# A nanobody against a Pseudomonas cupin domain

The surface covered by this nanobody is an exposed β-strand edge, flanked by aromatic side chains and a loop bearing acidic residues. It belongs to a cupin domain-containing protein from Pseudomonas aeruginosa.

Target sequence: FSTACYMVSMDDASEEFPTFAHPGTEFLHLLEGELIYRHGNQLYPMQAGDSLTFDGEVPHGPEKLVKVPIRLLSIMNYGAD

Starting nanobody: QVQLQESGGGLVQAGGSLRLSCAASGRTVRTLTMGWFRQAPGKEREFVAAILAYSGATYDADSVKGRFAISRDNAKNTVYLQMNSLKPEDTAVYYCAAMVKNSFPFRESAFDYWGQGTQVTVSS

Predicted complex (target, then binder):
Amino acid sequence: FSTACYMVSMDDASEEFPTFAHPGTEFLHLLEGELIYRHGNQLYPMQAGDSLTFDGEVPHGPEKLVKVPIRLLSIMNYGAD
Amino acid sequence: QVQLQESGGGLVQAGGSLRLSCAASGRTVRTLTMGWFRQAPGKEREFVAAILAYSGATYDADSVKGRFAISRDNAKNTVYLQMNSLKPEDTAVYYCAAMVKNSFPFRESAFDYWGQGTQVTVSS
């Protein structure tokens, strides 16, 4: 298995965010800010210290940035090996 | 067709700073996911940072977090990599890259367009 680890930053609450989909699973850990995260038809309010693990192949992405700046850790595990 | 031109590389002492620029033509950078990769001698090209089309969300590789920052100036059609607290292990050729269709994770094969690279050398 392969892992990609990113520090993600979002500073502008006014921009539209695309819907993402990718192979594997994803773990998000929110370090700063507040947002509402969408996974499929479910909405998850998140604040600093919250985590979410999900199937990356289901459409997902930020629904709304409630308090910027957003800083989060994203870890993607995928079957490249 | 998109063309990318890097600039700003050079020799710098450890602890110093550099800012790399990537001027794009053929398409506005707002509509592209833009990234930086680097390749040290004898190593594979590795992801450094990316900025997503439209939203401007930034993704930094763990190896450079807190030291490097990617940014975008849509008016100048240019993407930047601000490199602070440079270390000798940051010595590499740095490449600007762009993708039209987003693909995660940010692998070299996901990017459609590439610059020629700019050398960054960090001396001890």
């Amino acid at each position: 298995f392969s892992t990609a680890c990113y520090m993600v930053s979002m500073d502008d609450a006014s921009e539209e965010f695309p819907t993402f989909a990718h192979p594997g699973t994803e773990f998000l850990h929110l370090l700063e800010g507040e947002l509402i995260y969408r996974h499929g038809n479910q909405l998850y309010p998140m604040q600093a210290g919250d985590s979410l693990t999900f199937d990356g192949e289901v459409p997902h992405g930020p629904e709304k940035l409630v308090k910027v700046p957003i800083r989060l850790l994203s870890i993607m595990n995928y079957g490249a090996d | 067709q998109v063309q990318l031109q890097e600039s700003g590389g050079g020799l710098v002492q450890a602890g110093g700073s550099l800012r790399l620029s990537c001027a794009a033509s053929g398409r506005t950078v707002r509509t592209l996911t833009m990234g930086w990769f680097r390749q040290a001698p004898g190593k594979e090209r590795e992801f450094v940072a990316a900025i997503l089309a439209y939203s401007g969300a930034t993704y930094d590789a763990d190896s450079v977090k807190g030291r490097f920052a990617i940014s975008r100036d849509n008016a100048k059609n240019t993407v930047y990599l601000q490199m602070n607290s440079l270390k000798p292990e940051d010595t590499a050729v740095y490449y600007c890259a762009a993708m039209v269709k987003n693909s995660f994770p940010f692998r070299e094969s996901a990017f459609d367009y590439w610059g020629q690279g700019t050398q960054v050398t960090v001396s001890s």

Numbering is sequential along each chain, rather than by an antibody scheme. All structures and binding outcomes are computed, not measured.

The binder's Thr58 and Asp60 pair with the backbone of target Ser9 and Met7, while its CDR loops lie against the surrounding side chains. Each trial makes one substitution in the template, the best design so far.

## Trial 1: p.Phe106Tyr

Against the target, p.Phe106Tyr makes for a much worse predicted binder. In CDR3, Phe106 rests on target Tyr6 and hydrogen-bonds to it through the backbone. With tyrosine, no reliable pose emerges, perhaps because the added hydroxyl lacks room or a partner.

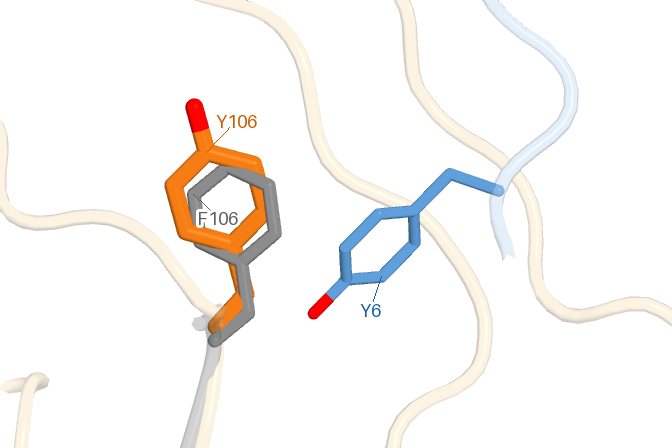
Overlay of p.Phe106Tyr on the template pose near target Tyr6, with the old side chain gray, the new one orange and target residues blue. Here and below, any dashes link polar atoms that lie close in one sampled model; a bond that most other predictions lack is treated as absent in the text.

## Trial 2: p.Phe104Asp

In the template, p.Phe104Asp seems highly unfavorable to predicted binding. This CDR3 ring lies against target Phe20, His22 and Met76. The aspartate variant cannot be placed with confidence; burying a charge in this largely nonpolar patch is probably costly.

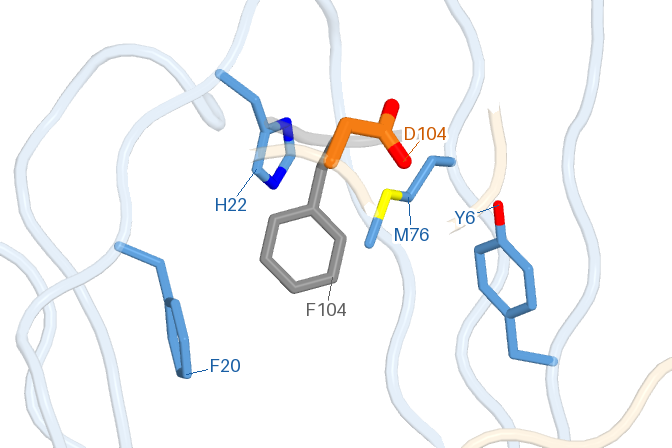
Overlay of p.Phe104Asp near target Phe20, His22 and Met76.

## Trial 3: p.Tyr59Trp

If p.Tyr59Trp goes ahead, the template is expected to remain by far the better binder. Tyr59 of CDR2 covers target Tyr6 and Val8. Tryptophan leaves the pose uncertain, and its larger ring may not fit beside the paired strands.

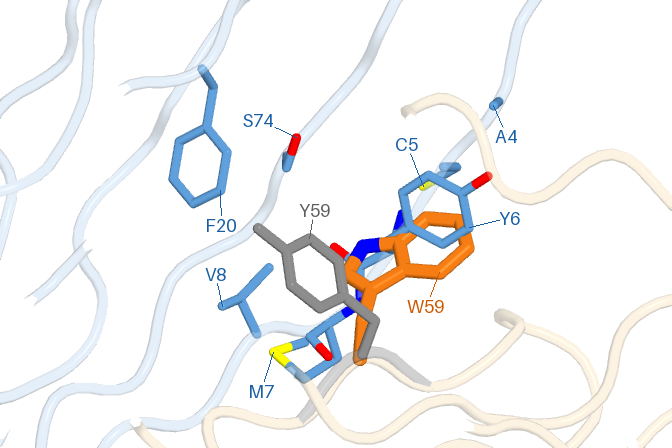
Overlay of p.Tyr59Trp near target Tyr6 and Val8.

## Trial 4: p.Arg30Asn

The predicted consequence of p.Arg30Asn is greatly weakened binding. Arg30 in CDR1 forms a salt bridge with target Glu15. Asparagine, shorter and neutral, cannot reproduce that pairing, which may explain why no convincing complex forms.

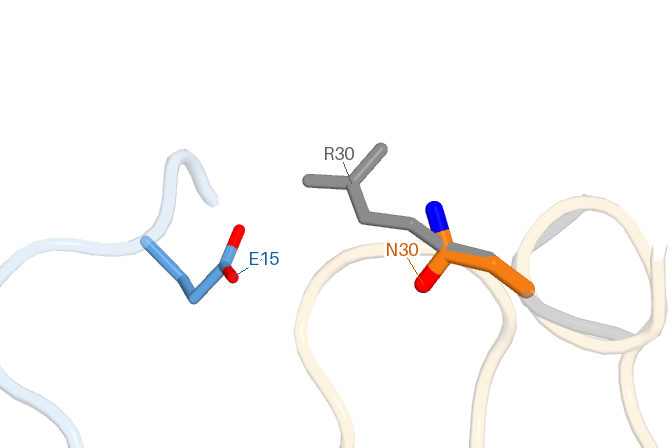
Overlay of p.Arg30Asn near target Glu15.

## Trial 5: p.Ser55Asp

A much worse binder is predicted with p.Ser55Asp. Ser55 in CDR2 touches target Phe17, whereas the variant has no dependable pose. Repulsion from the nearby target Glu15 and Glu16 is a plausible cause.

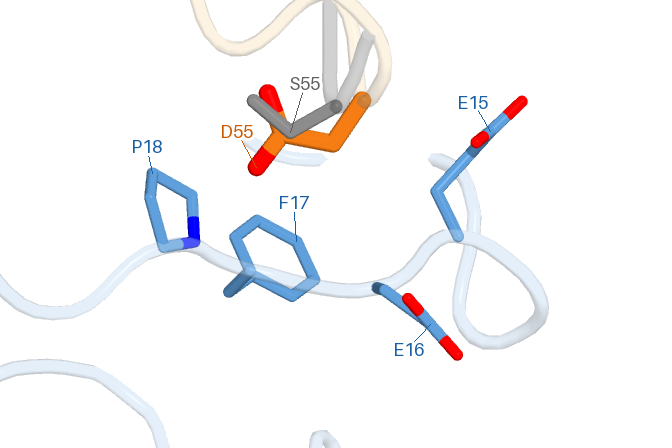
Overlay of p.Ser55Asp near target Glu15, Glu16 and Phe17.

## Trial 6: p.Ala57Met

Placed in the template, p.Ala57Met appears favorable to modeled binding. Alanine at this CDR2 position reaches only target Met10; methionine also reaches Phe17, Phe20 and Pro62. Its long, flexible side chain apparently fills unused hydrophobic space. The substitution is carried forward.

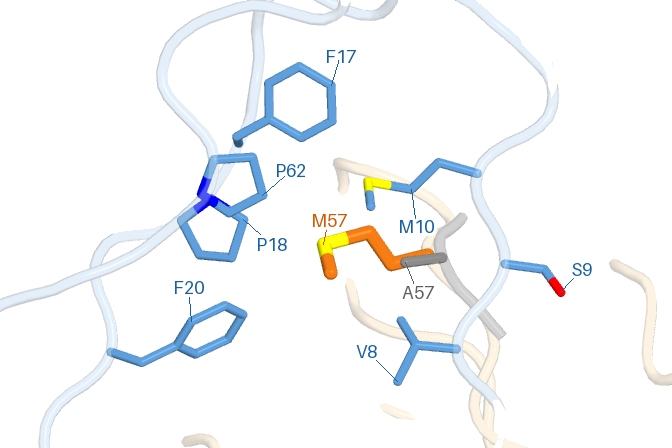
Close-up of p.Ala57Met among target Met10, Phe17, Phe20 and Pro62.

## Trial 7: p.Ser109Lys

With p.Ser109Lys, the template is expected to be roughly matched as a binder. Ser109 in CDR3 has no lasting target contact, while lysine forms a salt bridge with target Asp81. Such a peripheral pair may barely repay the cost of displacing water. Serine stays.

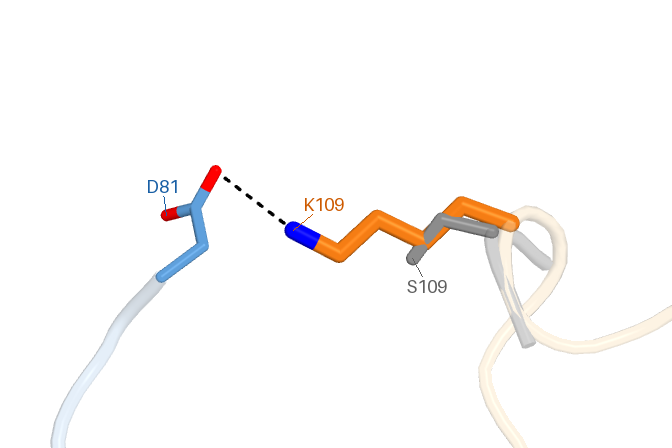
Close-up of p.Ser109Lys with target Asp81.

## Trial 8: p.Phe104Pro

The computed consequence of p.Phe104Pro is strengthened binding. Proline keeps the contacts with target Phe20 and Met76 but gives up His22, and the binder's Ser103 now meets Phe20. Unlike aspartate, proline keeps the site nonpolar, and it may also stiffen CDR3 in a suitable shape. It joins the template.

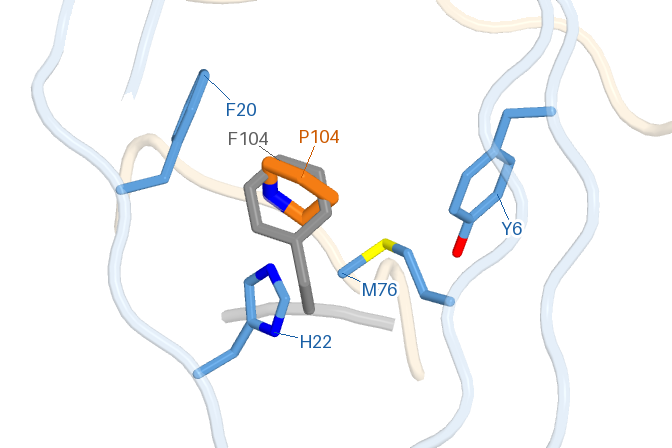
Close-up of p.Phe104Pro near target Phe20, His22 and Met76.

## Trial 9: p.Tyr59Thr

Against the target, p.Tyr59Thr gives a far poorer predicted binder. No trustworthy pose remains once the ring covering target Tyr6 and Val8 is removed. Since tryptophan also fares badly, the site seems to need tyrosine's particular size and shape.

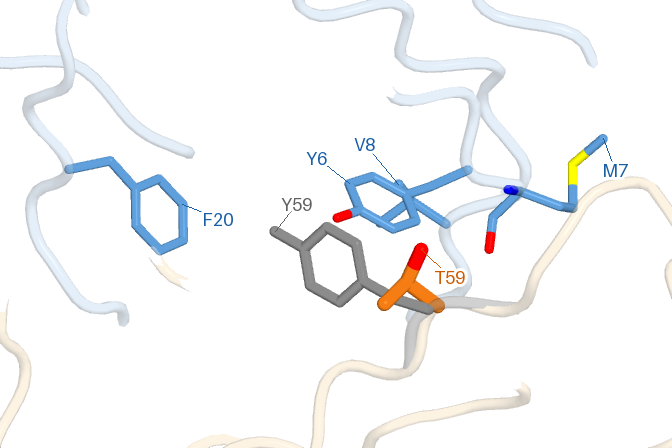
Overlay of p.Tyr59Thr near target Tyr6 and Val8.

## Trial 10: p.Asn102Arg

In the model, p.Asn102Arg seems unfavorable to binding. Both asparagine and arginine at this CDR3 position merely graze target Pro18 and Phe20. The new charge gains no partner, but the contacts do not explain the decline.

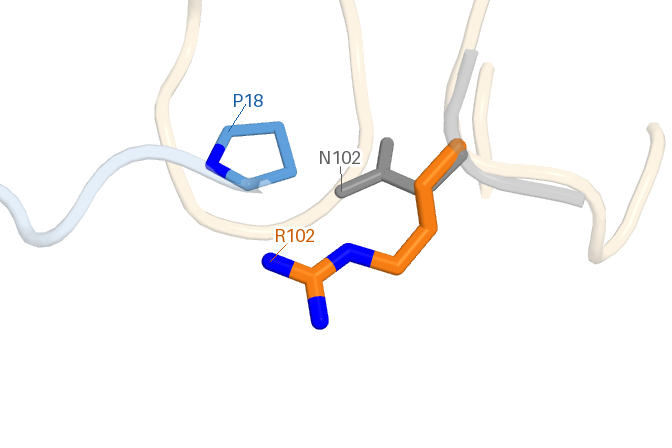
Close-up of p.Asn102Arg beside target Pro18.

## Trial 11: p.Ser103Phe

If p.Ser103Phe is made, the template is predicted to bind much better than the variant. Phenylalanine meets target Phe20, as serine does. The binder's Pro104 gains target Tyr6, while its framework Asp62 loses target Cys5. The bulky ring may shift the binder's seating, though these changes hardly account for so large a loss.

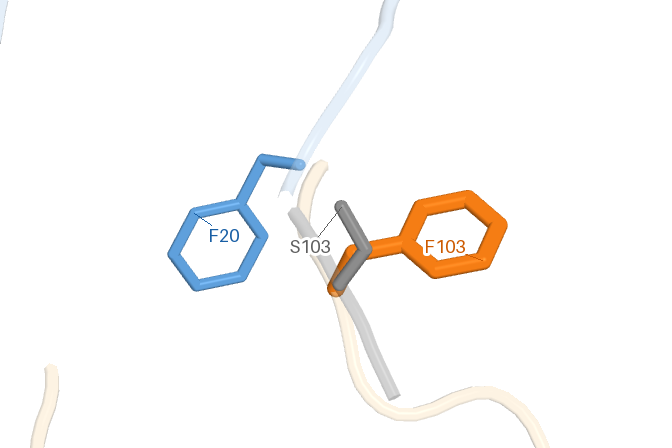
Close-up of p.Ser103Phe beside target Phe20.

## Trial 12: p.Ser109Lys

The expected consequence of p.Ser109Lys, now in the Pro104 template, is essentially preserved binding. Neither serine nor lysine holds a target contact here, although the binder's Arg30 gains a salt bridge with target Glu16. Position 109 seems to contribute little, and serine is retained.

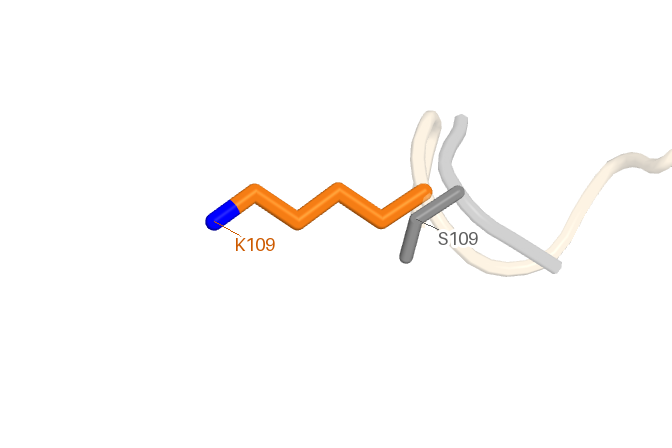
Close-up of p.Ser109Lys, with no target residue near enough to draw.

## Trial 13: p.Gly56Arg

The substitution p.Gly56Arg makes for a better predicted binder. Glycine in CDR2 only brushes target Ser9. Arginine forms a salt bridge with target Asp11, lies against Asp12 and makes a backbone hydrogen bond to Glu15, so its charge plausibly complements the acidic loop.

Its neighbors adjust too. The binder's Ser55 trades target Phe17 for a hydrogen bond to Glu15, its Met57 trades target Pro62 for Val8, and its Pro105 gains target His22. Arg56 is carried forward.

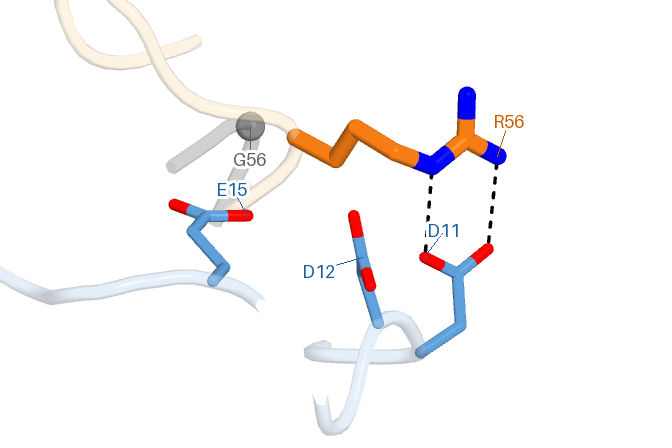
Close-up of p.Gly56Arg with target Asp11, Asp12 and Glu15.

## Trial 14: p.Leu52Gln

When placed in the template, p.Leu52Gln appears to impair predicted binding. Either side chain at this CDR2 position touches target Phe20, but a polar amide is probably a poorer partner for the ring than leucine's hydrocarbon.

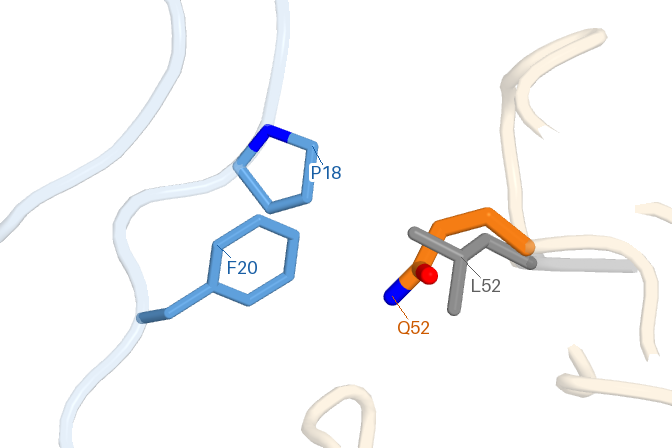
Close-up of p.Leu52Gln near target Pro18 and Phe20.

## Trial 15: p.Thr58Tyr

Should p.Thr58Tyr go ahead, the template is expected to be the better binder. Tyrosine keeps the backbone pairing with target Ser9 and adds packing against it. However, the binder's Arg56 switches its salt bridge from target Asp11 to Asp12, and its Pro105 loses target His22. These disturbances may outweigh the added contact.

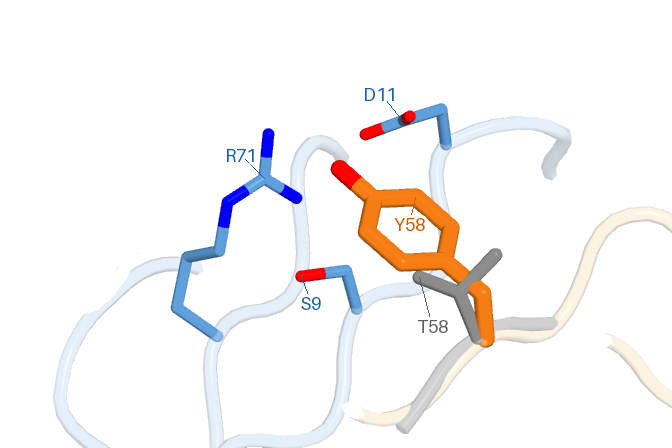
Close-up of p.Thr58Tyr near target Ser9 and Asp11.

## Trial 16: p.Phe106Leu

The modeled consequence of p.Phe106Leu is weakened binding. Leucine retains both the packing and the backbone hydrogen bond with target Tyr6, but the binder's Arg107 loses target Tyr78. Taken with the tyrosine result, this suggests that a flat, wholly nonpolar ring fits best.

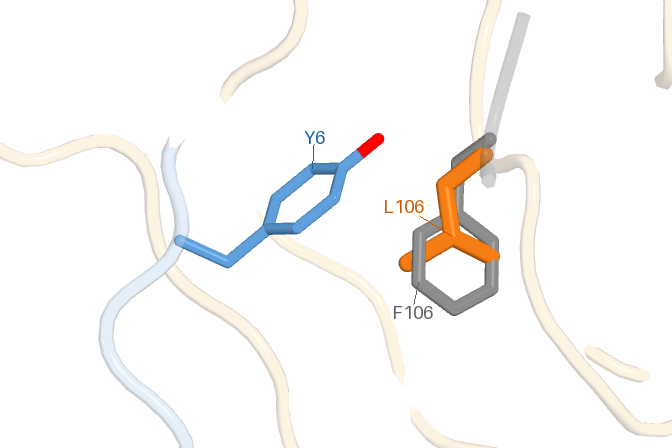
Close-up of p.Phe106Leu against target Tyr6.

## Trial 17: p.Met57Leu

Against the target, p.Met57Leu yields a worse predicted binder. Leucine keeps target Val8 and Met10 but loses Phe17 and Phe20, and the binder's Pro105 loses target His22. Like alanine, leucine apparently lacks the reach to span this hydrophobic patch.

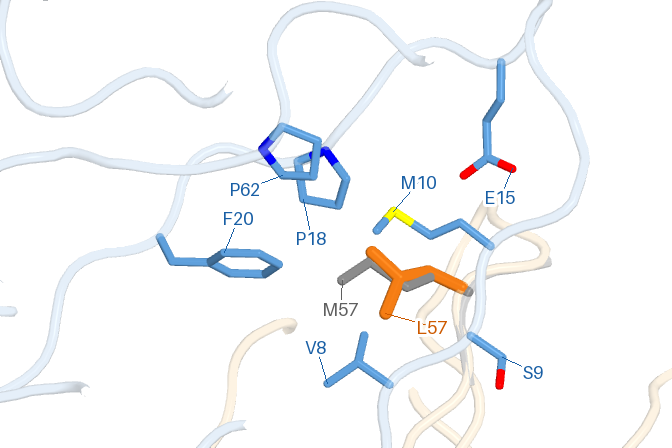
Close-up of p.Met57Leu near target Val8, Met10 and Phe20.

## The resulting design

The best design is p.Gly56Arg/p.Ala57Met/p.Phe104Pro. It has a confidently modeled interface and is predicted to bind far better than the starting nanobody.

Final sequence: QVQLQESGGGLVQAGGSLRLSCAASGRTVRTLTMGWFRQAPGKEREFVAAILAYSRMTYDADSVKGRFAISRDNAKNTVYLQMNSLKPEDTAVYYCAAMVKNSPPFRESAFDYWGQGTQVTVSS

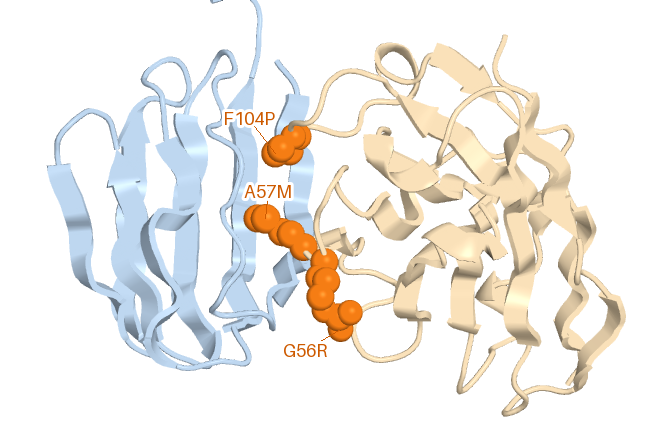
The final complex, with the target pale blue, the binder pale orange and the substituted side chains as orange spheres.

## What this target wants from a binder

The predictions favor a binder that pairs with the strand edge through the backbone of positions 58 and 60 and covers target Tyr6 with Phe47, Tyr59 and Phe106. Fit appears strict: both larger and smaller replacements at 59 and 106 are disfavored.

The patch around target Phe20 and Met76 favors nonpolar partners of suitable shape: leucine at binder position 52, a long methionine at 57, and proline at 104 beside Pro105. The acidic loop favors arginine at binder position 56 and a small, neutral hydrogen-bonding residue at 55. Arg30 seems worth keeping, although its salt bridge is not among the final contacts.

The predictions argue against acidic residues at binder positions 55 and 104, a polar amide at 52, and bulky rings at 58 and 103. Positive charge appears to help only where it is well placed, as arginine at 102 lowers predicted binding and lysine at 109 leaves it about the same.